# Side-chain edits in a minibinder against a HEAT repeat domain-containing protein

The target is a HEAT repeat domain-containing protein.

Target sequence: MRLSEILNKDDKALFSVCLKVLGESEFNKVKAKAIEAALYCAKDSPELKKVNIARRAINSVMVIKLKRKGITNWRQLLDK

Starting binder sequence: SEVEEFVRKLKSMGPAGRIQLFLLKQGEPEEVPEEDSDHKELWKELYNIFKNFSEDKKKEAIELADN

All structures and effects on binding described here are computed, not measured.

## Design 1: E31F

The starting binder is the first baseline. Its loop residue E31, which rests against the target's K67, becomes phenylalanine. Predicted binding is about the same, and the edit is set aside. The ring only grazes the target's I64 and K67, so it probably buries too little surface to matter.

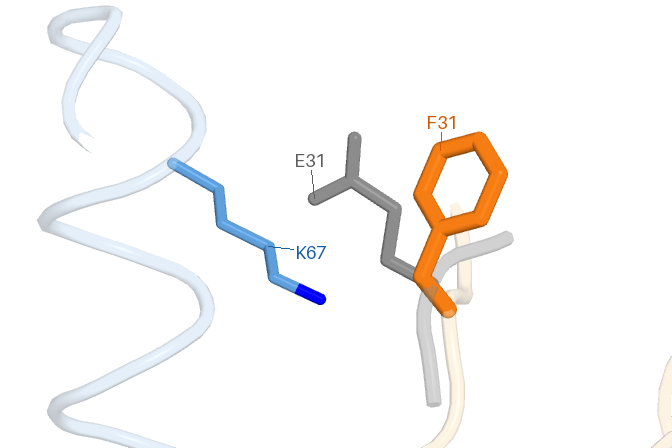
E31F beside target K67, with the old side chain in gray, the new one in orange and the target in blue. Here and below, any dashes link polar atoms that lie close in one sampled model; the text follows the consensus of the predictions, so the two can differ.

## Design 2: I19L

In the binder's second helix, I19 sits against the target's C41, R56 and A57. Changing it to leucine is predicted to strengthen binding, and this design becomes the baseline. L19 keeps a steady contact only with C41, so the contacts do not explain the gain. Leucine branches farther from the backbone than isoleucine and generally suits a helix better, which may contribute.

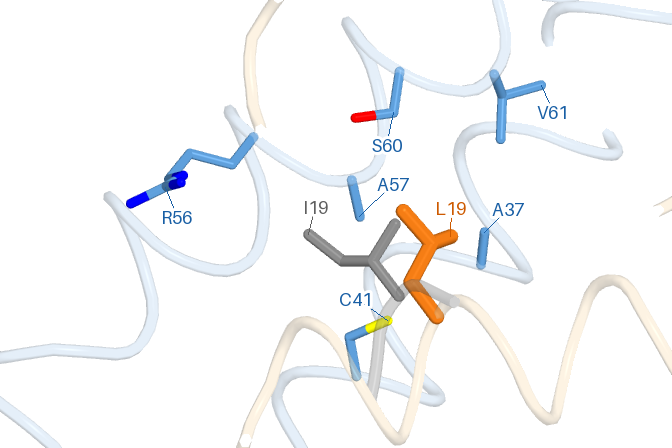
I19L among target A37, C41, R56, A57, S60 and V61.

## Design 3: E35N

Asparagine replaces the binder's E35, a loop residue with no lasting hold on the target. The design is expected to bind about as well as the baseline, which stays in place. N35 makes a backbone hydrogen bond to the target's R56 and also hydrogen-bonds to its N59. Such bonds replace bonds to water, which may be why they bring little net gain.

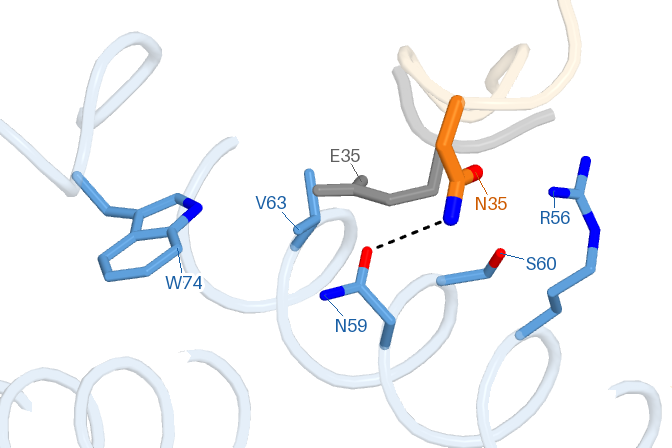
E35N with target R56, N59, S60, V63 and W74.

## Design 4: F22L and K25R

Both edits fall in the binder's second helix. F22, which lies against the target's K33, E36, A37 and Y40, becomes leucine, while K25, which just brushes Y40, becomes arginine. The result is expected to be a much weaker binder and is dropped. It cannot be placed reliably on the target, so its contacts are unknown. Losing the broad aromatic ring is a likely cause, although this pair does not separate the two edits.

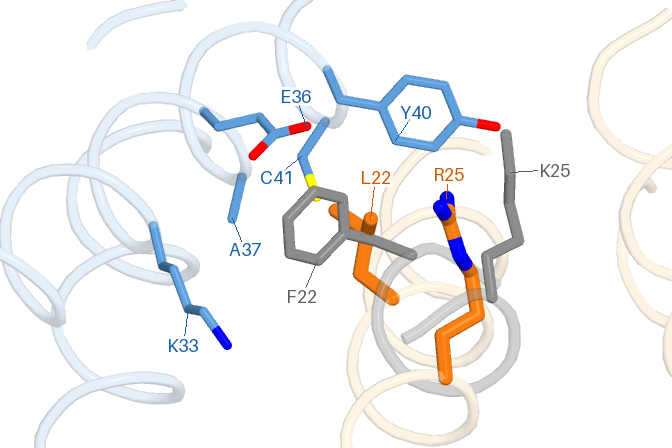
F22L and K25R with target K33, E36, A37, Y40 and C41.

## Design 5: R18W and P33Y

The binder's R18, also in the second helix, lies along the target's Y40 and C41 and hydrogen-bonds to the Y40 backbone. It becomes tryptophan, and the binder's loop residue P33, without a steady partner in the baseline, becomes tyrosine. Together the edits are predicted to weaken binding greatly, and neither is kept. No trustworthy bound structure emerges. A bulky indole may not fit where arginine does, or removing proline may alter the loop.

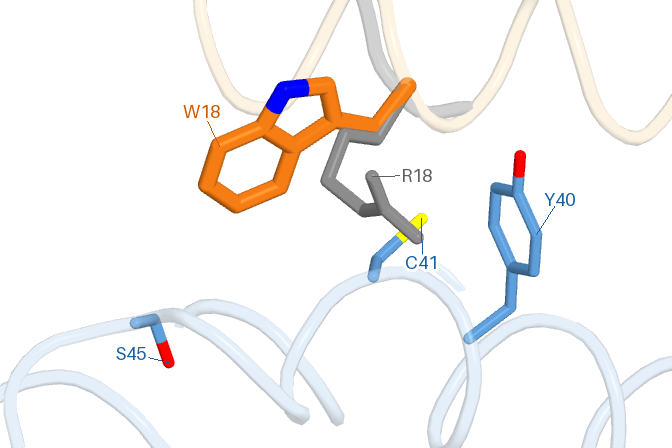
R18W near target Y40, C41 and S45.

## Design 6: R18Y and K25I

Tyrosine now takes the place of the binder's R18, the partner of target Y40 and C41, and isoleucine replaces K25 at the edge of Y40. A far weaker binder is expected, so the baseline stands. The bound arrangement is too uncertain to interpret. A rigid ring at position 18 is a suspect shared with the previous design, but each time a second edit could be responsible.

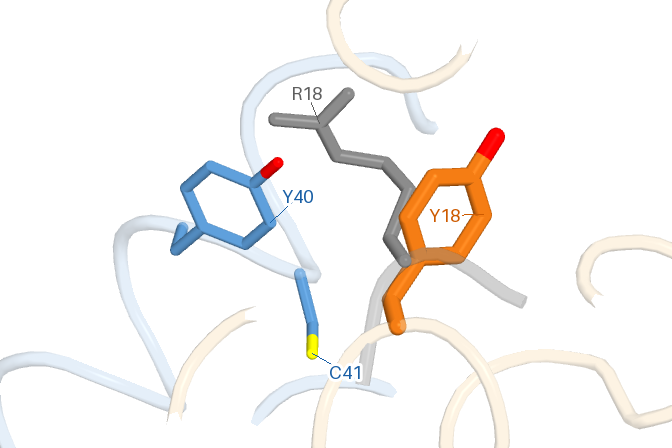
R18Y beside target Y40 and C41.

## Design 7: R18K and E35D

Both edits preserve charge. Lysine replaces the binder's R18, which bonds to the backbone of target Y40, and aspartate replaces the unengaged E35. Predicted binding hardly moves, and the baseline is retained.

K18 loses the backbone bond but still lies against the target's Y40 and C41, and it forms a salt bridge with target D44. D35 remains unengaged. This suggests that a long, flexible, positive side chain suits position 18, with some freedom in its polar partner.

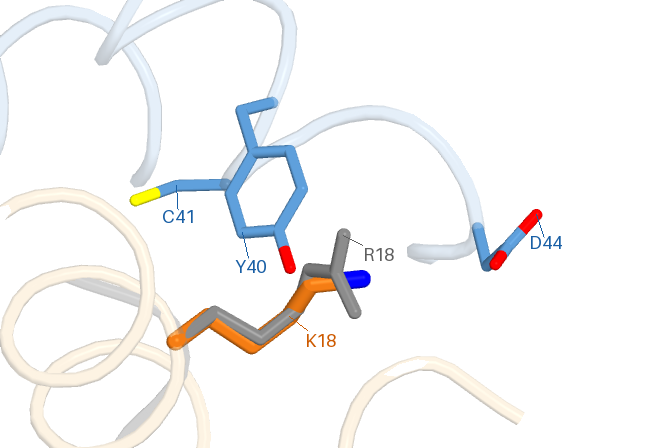
R18K with target Y40, C41 and D44.

## Design 8: E31D and F53L

The binder's loop residues E31 and F53, neither in regular contact with the target in the baseline, shrink to aspartate and leucine. The pair is predicted to leave binding much as it is and is not carried forward. Neither new side chain engages the target. Elsewhere the binder's L21 loses its contact with target Y40, apparently at little cost.

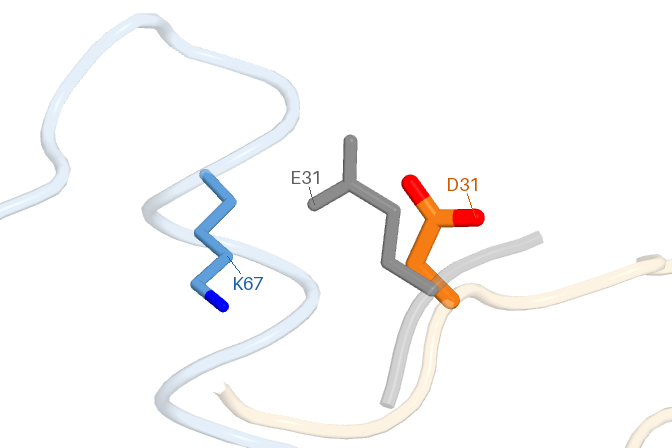
E31D near target K67.

## Design 9: D66E

In the binder's fourth helix, D66 hydrogen-bonds to the target's Y40. Glutamate lengthens it by one methylene group. The design is expected to be a comparable binder, so the baseline keeps D66. E66 preserves the hydrogen bond, which may explain the tie. The binder's P29 also meets target R68, and its V32 gains a backbone hydrogen bond to target K67, without evident benefit.

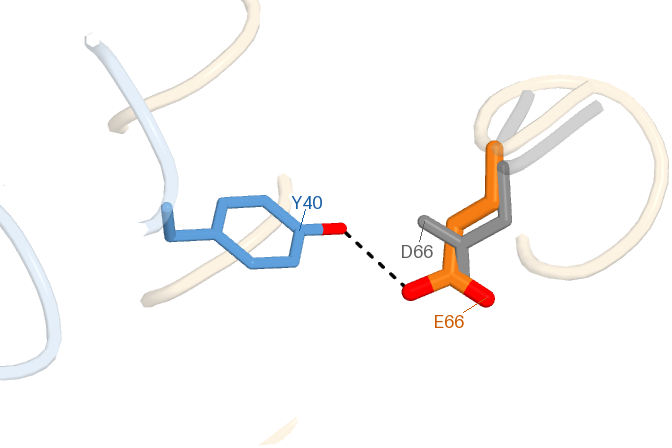
D66E beside target Y40.

## Design 10: E35I

The binder's E35, still without a regular partner, becomes the hydrophobic isoleucine. No clear change in binding is predicted, and the edit is left behind. I35 settles against the target's S60, while the binder's E30 gains a salt bridge with target K67. As with asparagine here, extra loop contacts do not amount to a better design, perhaps because ordering a loop has its own cost.

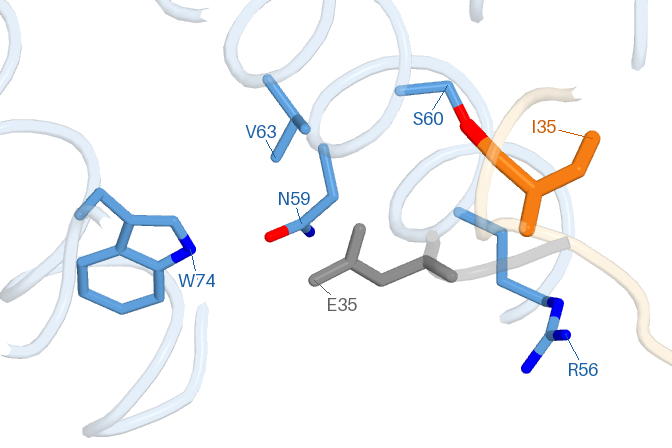
E35I with target R56, N59, S60, V63 and W74.

## Design 11: R18V and F22Y

The binder's R18 and F22, a helical turn apart, both touch the target's Y40. They become valine and tyrosine, respectively. This is predicted to weaken binding sharply, and both edits are discarded. There is no dependable model of the complex. Valine lacks arginine's reach and charge, and tyrosine adds a hydroxyl that may be hard to accommodate, so either or both could be at fault.

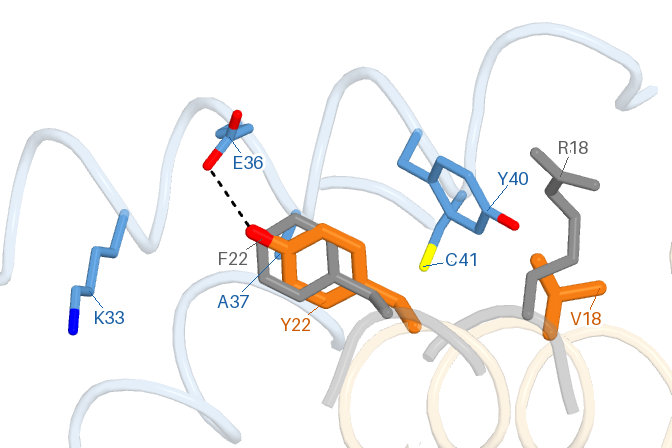
R18V and F22Y with target K33, E36, A37, Y40 and C41.

## Design 12: E31R

Arginine reverses the charge of the binder's E31, which has no persistent contact in the baseline. The design is expected to be a weaker binder and is not kept. R31 leans on the target's I64, and the binder's E34 gains a salt bridge to target K67, so the contacts alone do not account for the loss. Repulsion near the target's K67 and R68 is plausible, since neutral phenylalanine and acidic aspartate are tolerated here.

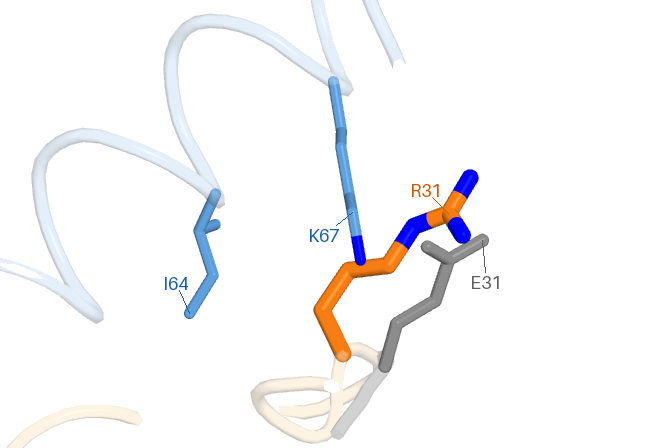
E31R beside target I64 and K67.

## Design 13: F22E

The binder's F22, spread across the target's K33, E36, A37 and Y40, changes on its own to glutamate. A much weaker binder is expected, and phenylalanine stays. No reliable binding geometry is found. The edit probably costs a large nonpolar contact while bringing a negative charge close to the target's E36.

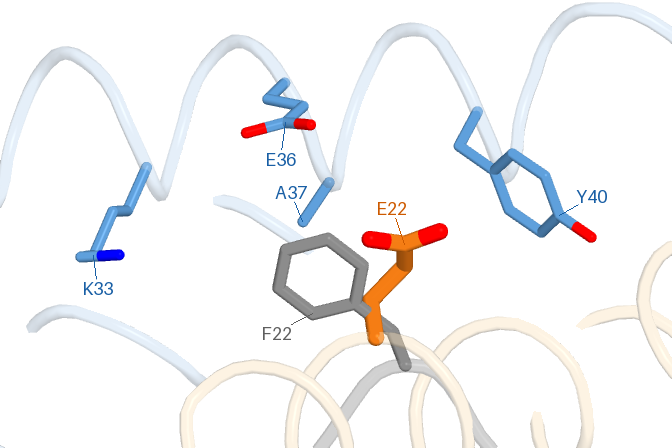
F22E with target K33, E36, A37 and Y40.

## Design 14: Q26K and D36Y

Q26, in the binder's second helix, only skims the target's K33 and becomes lysine. The binder's loop residue D36, unengaged in the baseline, becomes tyrosine. The pair is predicted to strengthen binding, and both edits join I19L in the baseline.

K26 forms a salt bridge with target E36, Y36 lies against target R56, and the binder's P29 gains contact with target R68. Both charge pairing and an aromatic ring against arginine could help, and this design cannot divide the credit.

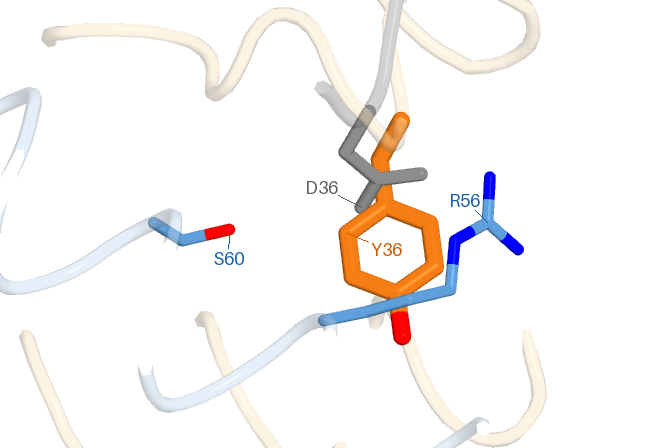
D36Y near target R56 and S60.

## Design 15: F22M

Methionine, nonpolar but flexible, replaces the binder's F22 against the target's K33, E36, A37 and Y40. The edit is predicted to weaken binding greatly and is rejected.

M22 still touches the target's E36, A37 and Y40, while contact with K33 passes to the binder's K26. The binder's R18 also shifts, trading its hydrogen bond to the Y40 backbone for bonds to the target's S45 and C41 backbone. Hydrophobicity alone seems insufficient, and the flat phenyl ring may help position its neighbors.

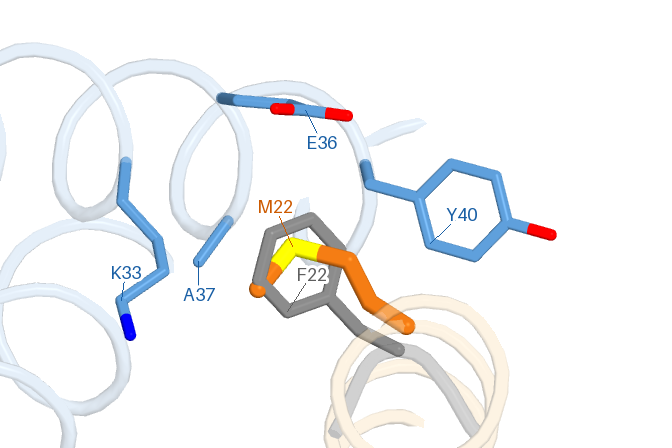
F22M with target K33, E36, A37 and Y40.

## Design 16: K26M

The binder's K26, paired with target E36, becomes methionine, which is similar in shape but uncharged. This design is expected to be a far weaker binder, so lysine remains. M26 rests on the target's K33 and cannot form the salt bridge to E36, and the bridge from the binder's E28 to K33 disappears too. Because the edit comes alone, it suggests that the charge at position 26 supports a small network of ion pairs.

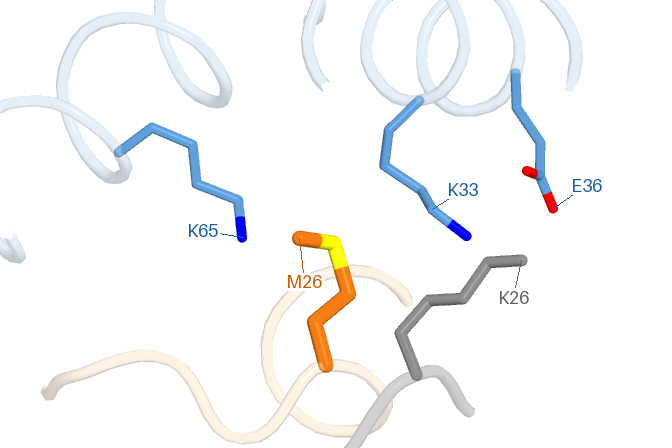
K26M with target K33, E36 and K65.

## Design 17: D66E

Glutamate again replaces the binder's D66, the hydrogen-bond partner of target Y40, this time with K26 and Y36 present in the binder. A stronger binder is expected, and E66 enters the baseline.

E66 keeps the hydrogen bond and now also lies against Y40, while the binder's E34 gains a salt bridge with target K67. The same edit is neutral in design 9, so the intervening changes may seat the binder in a way that makes the extra reach useful.

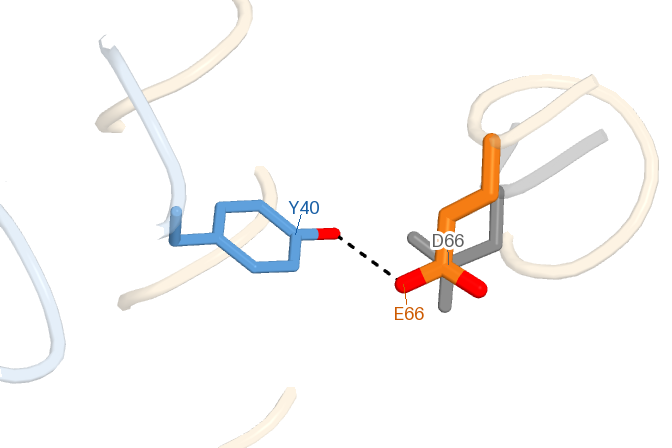
D66E next to target Y40.

## Design 18: Q20L and P29G

The binder's Q20, a second-helix residue with no regular target contact, becomes leucine. Its loop residue P29, which touches the target's R68, becomes glycine. These edits are predicted to strengthen binding, and both pass into the baseline. Neither new residue holds on to the target, so the contacts offer no explanation. Leucine might stabilize the helix, or glycine might let the loop relax.

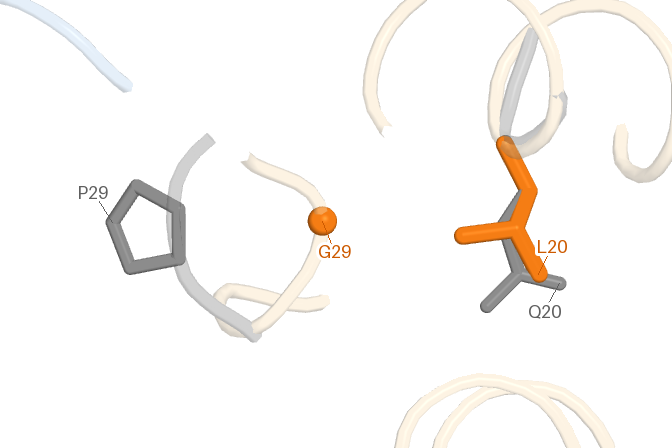
Q20L and P29G, with the old binder overlaid on the new pose and no target residue close enough to draw.

## Design 19: K26I and E35Q

Isoleucine replaces the binder's K26, the salt-bridge partner of target E36. Glutamine replaces the binder's E35, which by now touches the target's R56 and N59 and holds R56 through a salt bridge and a backbone hydrogen bond. The design is expected to be a weaker binder, and the baseline holds.

I26 rests on target K33, which loses its bridge to the binder's E28. Q35 still touches R56 and N59 and hydrogen-bonds to N59, but gives up the polar links to R56. The binder's L19 and L23 gain contacts with target A57 and I64, respectively. Lost ion pairs probably outweigh these gains, in line with K26M, though neither edit is isolated.

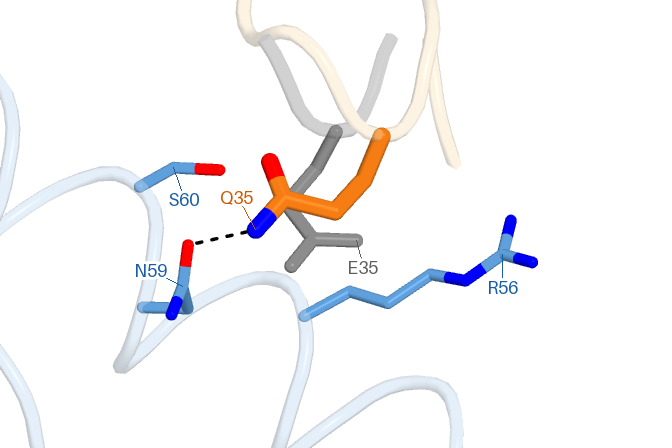
E35Q with target R56, N59 and S60.

## The resulting binder

Design 18 is the best overall. It carries I19L, Q20L, Q26K, P29G, D36Y and D66E, and is expected to be a much stronger binder than the starting design.

Final binder sequence: SEVEEFVRKLKSMGPAGRLLLFLLKKGEGEEVPEEYSDHKELWKELYNIFKNFSEDKKKEAIELAEN

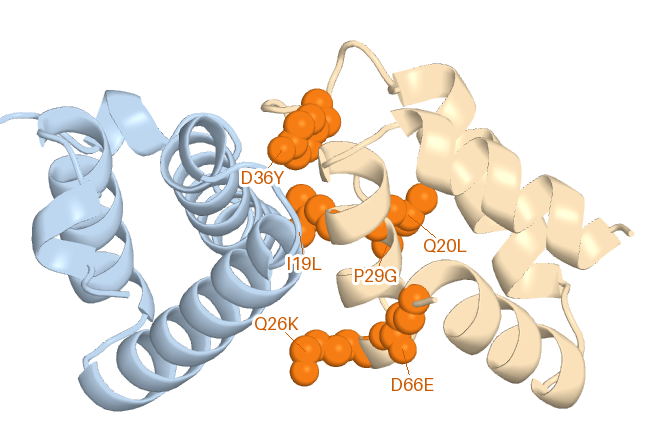
The whole final complex, with the target in pale blue, the binder in pale orange and side chains that differ from the start as orange spheres.

## What this target wants from a binder

The predictions favor an interface built on the binder's second helix. Phenylalanine at 22 covers the target's K33, E36, A37 and Y40, and lysine at 26 pairs with target E36, alongside a bridge from binder E28 to target K33. Position 18 appears to suit arginine or lysine against the target's Y40 and C41, and leucine is preferred to isoleucine at 19. The binder's P15 and L21 extend this face to target I53 and Y40.

Around this core, the favored design has tyrosine at 36 and glutamate at 35 against target R56. Glutamate at 66 reaches target Y40, with a predicted benefit seen only once the binder carries K26 and Y36. L20 and G29 are favored as a pair despite making no steady contact.

The predictions argue against replacing the binder's F22, even with methionine, removing the charge at 26, or placing arginine at 31 near target K67. Aromatic or short side chains at 18 also look risky, although they appear only alongside other edits. Simply adding contacts at loop positions 31 and 35 brings no predicted gain.